Mutating a nanobody against flagellar assembly factor FliW

The target is FliW from a Planctomycetota bacterium: MLSNIDTSAGAAVVDTVTVDTLICGPIEVPEDRIITFETPLLGFPDHEQFVIYQTKPGPLFWLQSITDKDVAFAVLMPFQVGMDPDYDINAEDLELLGVDDLQEVSVYTMVTLDGDPQNTTTNLRAPILVGRSRAVQVVYDNDALELRYPLARLAQMDAPRK

The starting nanobody, numbered sequentially along the chain, is: QVQLQESGGGLVQAGGSLRLSCAASGSISSAVAVGWYRQAPGKQRELVAHSSSGGSTYYADSVKGRFTISRDNAKNTVYLQMNSLKPEDTAVYYCNAIYSGPNGLLYPYWGQGTQVTVSS

All structures and binding effects here are predictions from modelled interfaces, not measurements.

Design 1 is A33L, in the binder's CDR1, where the alanine only grazes target I23. Under this variant, interaction with the target is predicted to be favoured, and it becomes the parent. The leucine packs against I23, probably because it has the reach that a methyl group lacks. The surroundings adjust too: binder Y37 gains hydrogen bonds to the backbone of target L22 and I23, binder V32 moves from target W62 to D114, and binder I98 and L106 give up their packing on I23.

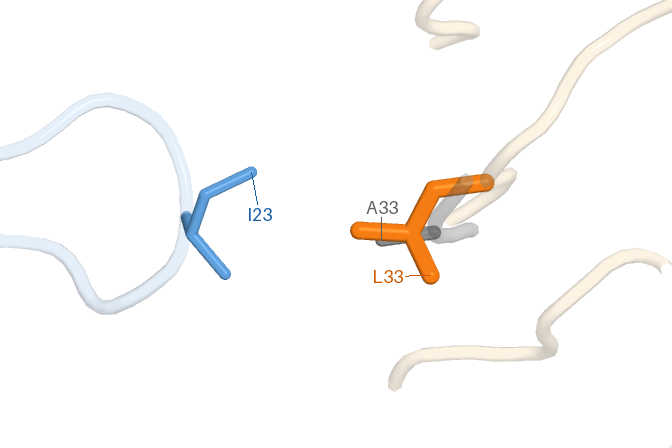
A33L beside target I23, with the old side chain in gray, the new one in orange and target residues in blue. In every panel, a dashed line is a polar contact in that particular model; the discussion ignores those that don't recur across predictions.

Design 2 is S100W+N103V, both in CDR3. Binder S100 packs on target L113 and hydrogen bonds to its backbone, while N103 brushes target F73, M110 and T112. Introduced into the parent, the pair produces a large loss in predicted binding. The model cannot place this binder reliably, so there are no new contacts to read. Tryptophan may be too bulky for the serine's spot, but the valine could also contribute.

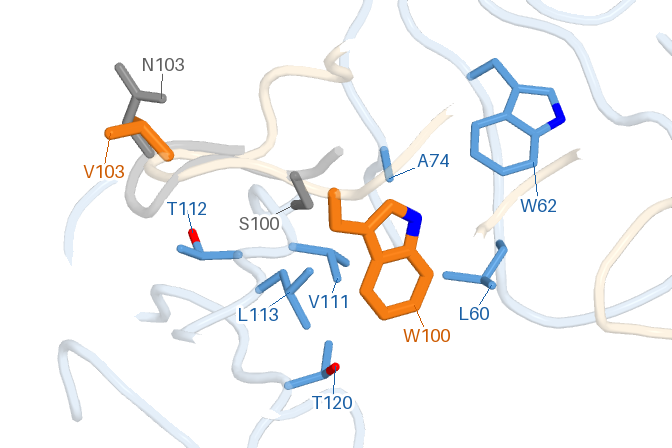
S100W+N103V, with target residues including W62, A74, T112 and L113.

Design 3 is L105F+Y107R, also in CDR3. Binder L105 lies against target F44 and F73, and Y107 has no consistent partner. From what the model says, the pair likely enhances binding, and it becomes the parent, with L33 carried along. F105 keeps the same partners and R107 makes no lasting contact, while binder S100 stops packing on target L113 and binder P102 loses a backbone hydrogen bond to target T112. An aromatic ring plausibly fits two phenylalanines better than leucine does, though the credit belongs to the pair.

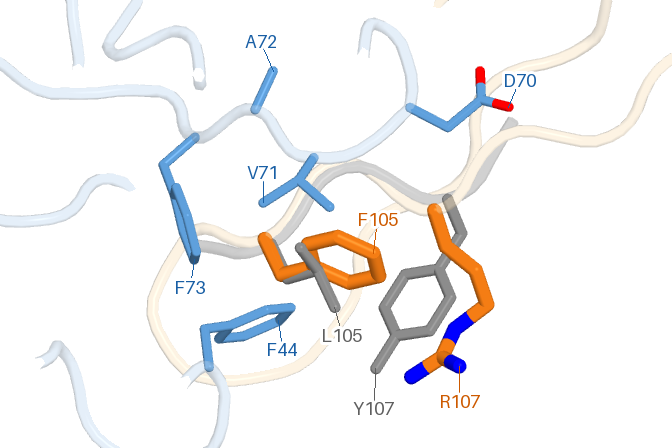
L105F+Y107R, with target F44, F73 and the D70 to A72 stretch.

Design 4 is S56R+N103G. Binder S56, in CDR2, just reaches target K56, and N103 skims target F73, M110, T112 and N123. Computed against the parent, the outcome is strongly negative for binding. R56 puts a positive charge near the target lysine, and G103 retains only faint contacts. Repulsion is one candidate cause and a floppier CDR3 is another, and this design cannot separate them.

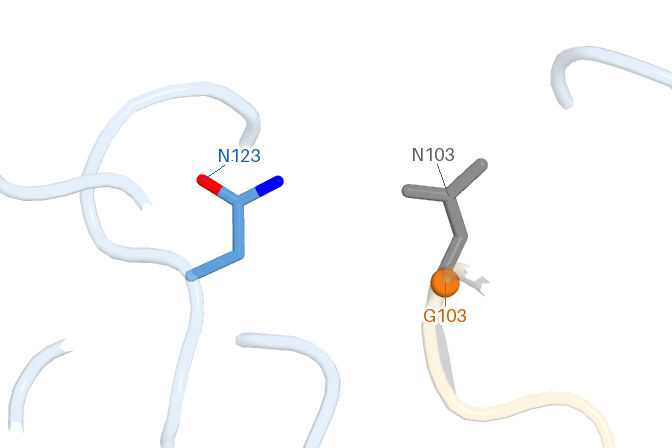
N103G near target N123.

Design 5 is L33A, which takes away the leucine packed on target I23 while keeping F105 and R107. With the parent as the baseline, it sharply lowers predicted affinity. The alanine hardly reaches I23, and binder Y37 loses its hydrogen bonds to the backbone of target L22 and I23. Binder V32 returns from target D114 to W62, and binder I98 and S100 regain packing on target I23 and L113, respectively, without making up the difference. This suggests that the leucine both supplies hydrophobic contact and helps seat the nanobody's framework against that target loop.

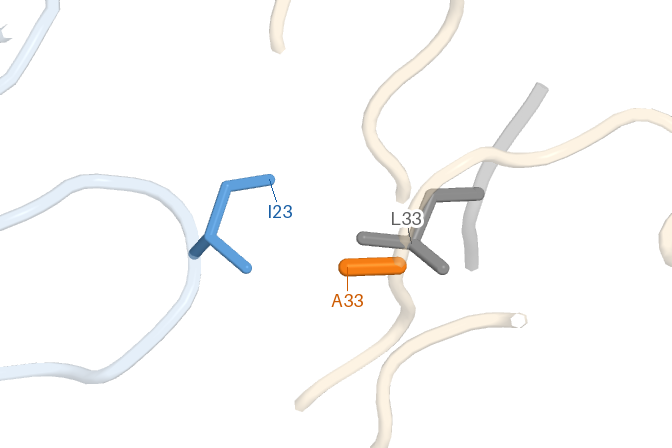
L33A beside target I23.

Design 6 is L106V. This CDR3 leucine nestles among target L22, W62, A72 and F73, and its backbone hydrogen bonds to that of A72. The prediction marks the mutation as strongly affinity-reducing. Valine keeps the backbone bond and the packing on W62 and A72, but loses L22 and F73. The wider interface shifts: binder L33 and L47 come off target I23 and C24, and binder Y37 loses its bond to target L22, although binder Y37, Q44 and Y58 pick up target I23, I27 and K56. Being hydrophobic is apparently not enough here, as the side chain must also span the pocket.

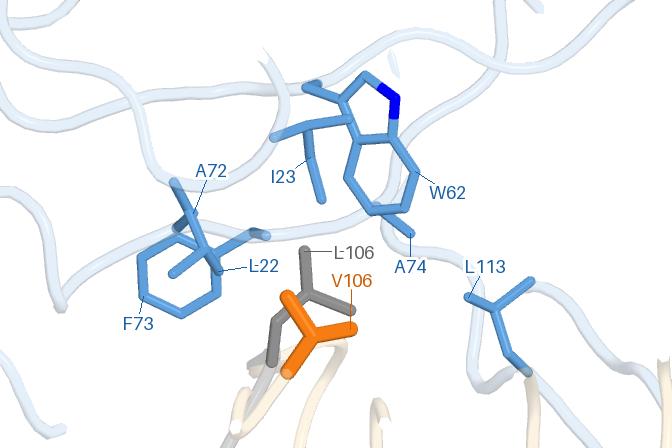
L106V among target L22, W62, A72, F73 and their neighbours.

Design 7 is S52R+S56R, in CDR2. Binder S52 has no regular contact, and S56 lightly touches target K56. Under this variant, interaction with the target is predicted to be heavily disfavoured. R52 hydrogen bonds to target T55, and R56 packs against the like-charged K56. Binder Y37 and S53 lose hydrogen bonds to the backbone of target I23 and G115, and binder Q44 leaves target P26. Two long cationic side chains beside a lysine may disturb the fit by more than the new bond repays.

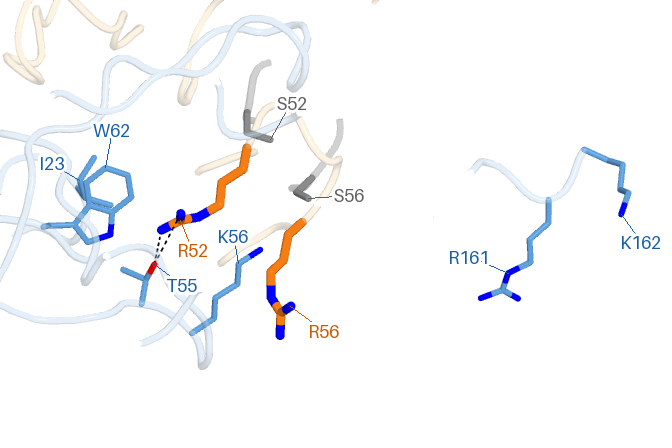
S52R+S56R, with target residues including T55, K56, R161 and K162.

Design 8 is N96D+F105H, in CDR3. Binder N96 grazes target L22, and F105 rests on target F44 and F73. Put into the parent, the pair produces a large drop in computed binding. H105 still packs on both phenylalanines, while D96 has no stable contact. Binder V32 loses its packing on target D114, and binder S53 and W110 lose hydrogen bonds to target G115 and D70. A more polar ring may suit the aromatic patch poorly, or the added negative charge may be costly near a hydrophobic surface.

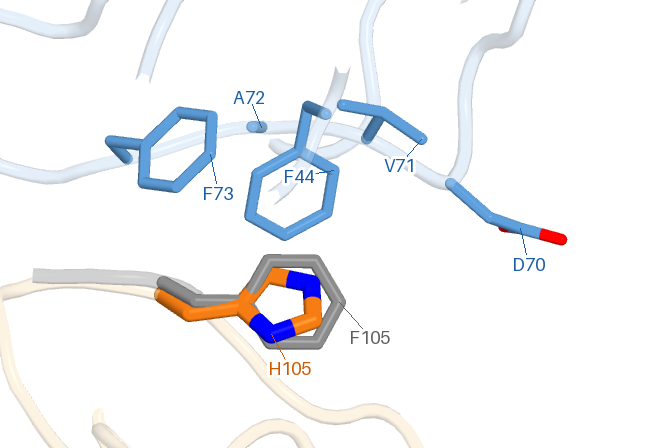
F105H with target F44, F73 and nearby residues.

Design 9 is S30L, in CDR1, where the serine makes only glancing contact with target G115. Going by the model, it likely has little or no effect on binding, and the parent is kept. Leucine touches G115 just as lightly, so there seems to be nothing here for extra hydrophobic bulk to grip.

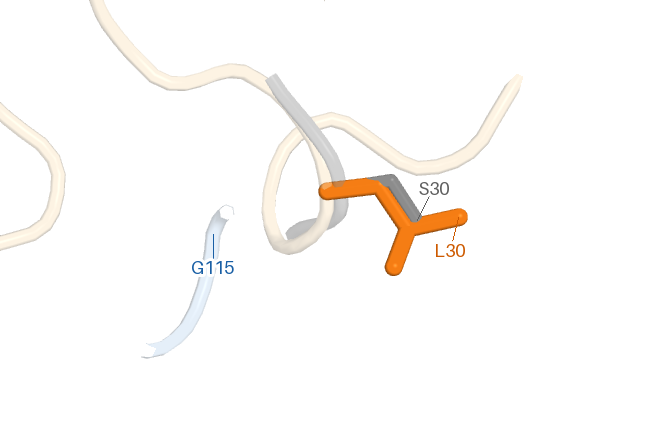
S30L near target G115.

Design 10 is P108S. This CDR3 proline packs against target L22 and D70. Compared with the parent, the computed outcome is negative for binding. Serine keeps the L22 contact but loses D70. Proline probably helps both through the surface of its ring and by restraining the backbone just past binder L106.

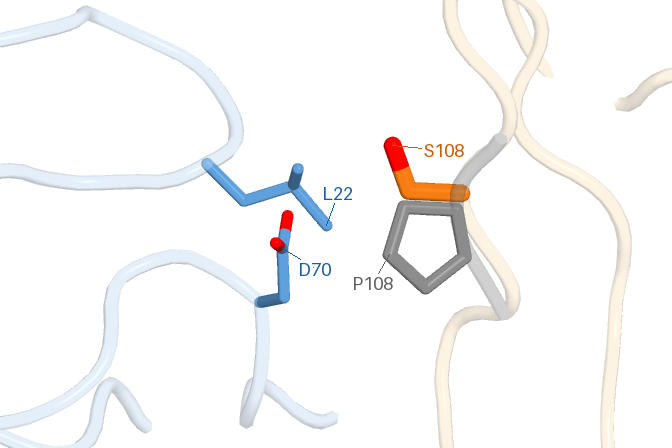
P108S with target L22 and D70.

Design 11 is S56W+G101H. Binder S56 sits at the edge of target K56, and G101, in CDR3, brushes target T112. Relative to the parent, the pair greatly lowers modelled affinity. W56 packs on K56, H101 still only brushes T112, and binder S100 regains packing on target L113, so the contacts do not explain the loss. Charge repulsion cannot account for tryptophan, which leaves bulk at 56 or the loss of glycine's backbone freedom at 101 as possibilities.

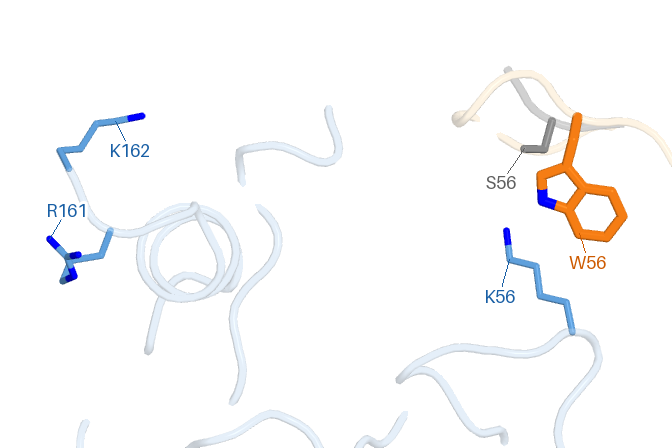
S56W near target K56, R161 and K162.

Design 12 is L106H, replacing the leucine held by target L22, W62, A72 and F73. Its predicted effect is strongly affinity-reducing. No trustworthy binding arrangement emerges. A flat, polar imidazole is presumably a poor match for a hydrophobic pocket that accommodates a branched aliphatic chain.

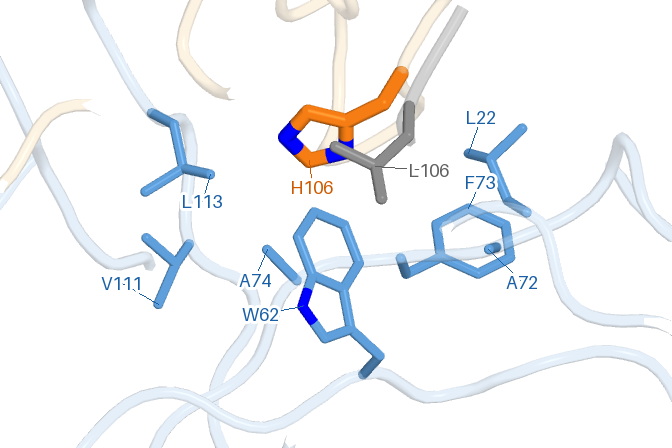
L106H with target residues including L22, W62, A72 and F73.

Design 13 is I98V+L106E. Both original CDR3 residues pack on target L22, and L106 also contacts target W62, A72 and F73. With this variant, interaction with the target is expected to be strongly disfavoured. The modelled placement is too uncertain to assign contacts. Burying a carboxylate among nonpolar residues would be expensive, which fits the other results at 106, but the shortening at 98 has no separate test.

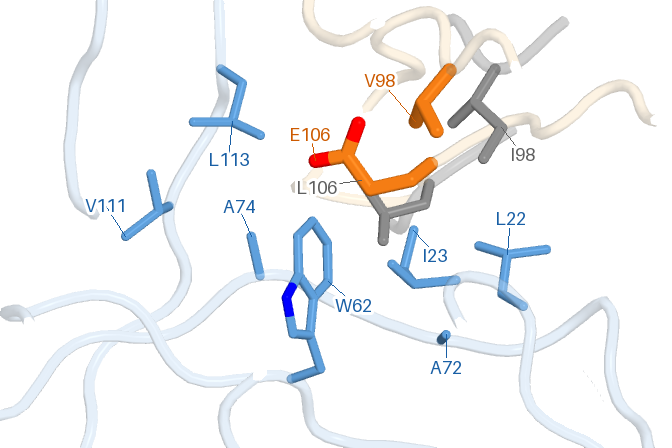
I98V+L106E, with target residues including L22, I23, W62 and A72.

Design 14 is F105L+R107K. Binder F105 packs on target F44 and F73, while R107 has no persistent contact. Introduced into the parent, the pair produces a loss in predicted binding. L105 touches the same two phenylalanines, and K107 is as unengaged as the arginine. Since 107 stays positive and without a partner, this strengthens the inference from design 3 that the ring at 105 matters, although neither design changes it alone.

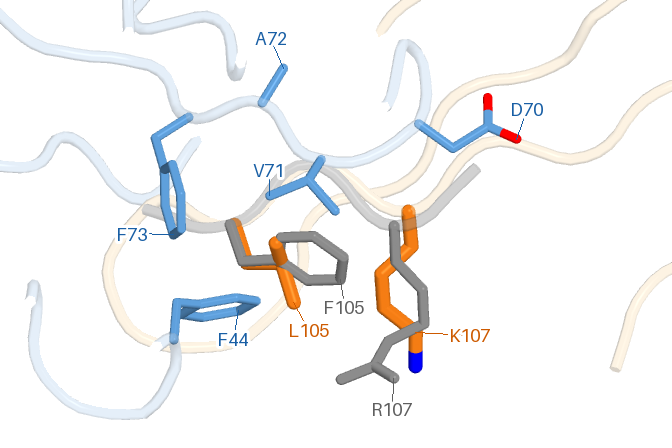
F105L+R107K, with target F44, F73 and the D70 to A72 stretch.

Design 15 is L106K, at the leucine that sits between target L22, W62, A72 and F73. The model says it likely diminishes binding by a wide margin. The complex does not settle into a dependable pose. Lysine has a long aliphatic stem, but its charged tip would probably have to shed water with no compensating partner in the pocket.

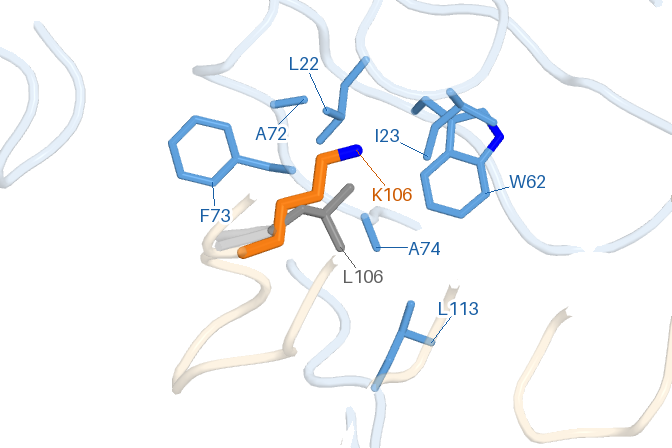
L106K laid onto the earlier design's pose, with target residues including L22, W62, A72 and F73.

Design 16 is L33S+G55S. Binder L33 packs on target I23, and G55, in CDR2, has no steady partner. Computed against the parent, the result is very negative for binding. S33 makes only slight contact with I23, as does S55 with target K56. Binder V32 comes off target D114, and binder W110 loses both its packing on target K69 and its hydrogen bond to target D70. The small side chain at 33 echoes design 5 and could be enough to explain the loss, though G55S may add to it.

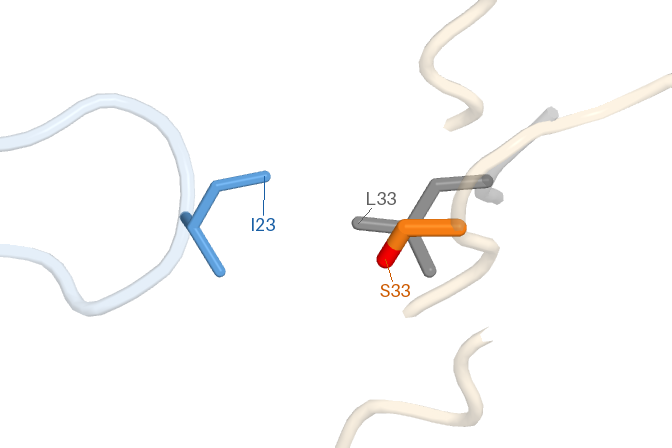
L33S beside target I23.

Design 17 is S30G, at the serine that skims target G115. Taking the parent as the baseline, predicted affinity stays about level, and the parent is kept. Glycine has the same marginal contact. With leucine also neutral, the side chain at 30 appears to contribute little.

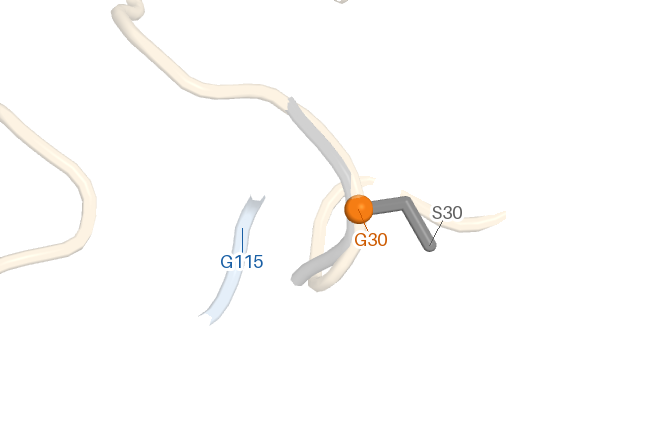
S30G near target G115.

Design 18 is L106Q, again at the leucine packed on target L22, W62, A72 and F73. The prediction classes it as strongly affinity-reducing. The model finds no convincing way to seat the binder. Glutamine is uncharged and fairly close to leucine in size, so this suggests that even a neutral polar group is unwelcome in the pocket.

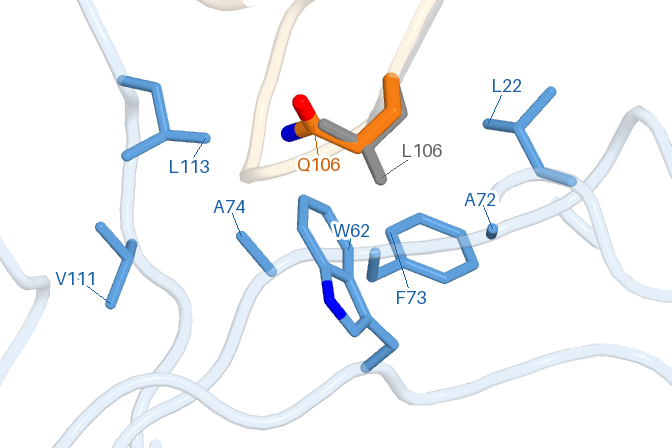
L106Q with target residues including L22, W62, A72 and F73.

The best design overall is design 3, carrying A33L+L105F+Y107R. It is predicted to bind far better than the start, with a confidently modelled interface: QVQLQESGGGLVQAGGSLRLSCAASGSISSAVLVGWYRQAPGKQRELVAHSSSGGSTYYADSVKGRFTISRDNAKNTVYLQMNSLKPEDTAVYYCNAIYSGPNGFLRPYWGQGTQVTVSS

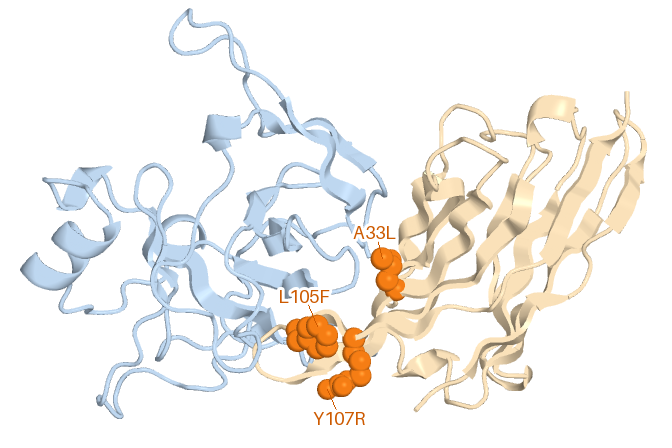
The final complex, with FliW in pale blue, the nanobody in pale orange and the side chains that differ from the start as orange spheres.

For this target, the predictions favour hydrophobic side chains of the right size at a few binder positions. Leucine at 106 fills the pocket formed by target L22, W62, A72 and F73, and the shorter, polar and charged replacements tried all fare much worse. Leucine at 33 reaches target I23 where alanine and serine fall short. Phenylalanine at 105 appears to suit target F44 and F73, on the evidence of paired mutations, and proline at 108 is preferred to serine beside target L22 and D70.

Around these, the modelled interface rests on backbone hydrogen bonds from binder G104 and L106 to target A74 and A72, on binder S53 and S100 bonding to the backbone of the target loop from L113 to G115, and on framework residues Y37 and W110 bonding to the target's L22 and I23 backbone and to D70. Position 30 tolerates both larger and smaller residues, with no predicted gain. The predictions argue most clearly against polarity at 106 and small side chains at 33. More tentatively, since these were tested only in pairs, they disfavour arginine or tryptophan at binder 56 near target K56, and bulky replacements for binder S100 and G101.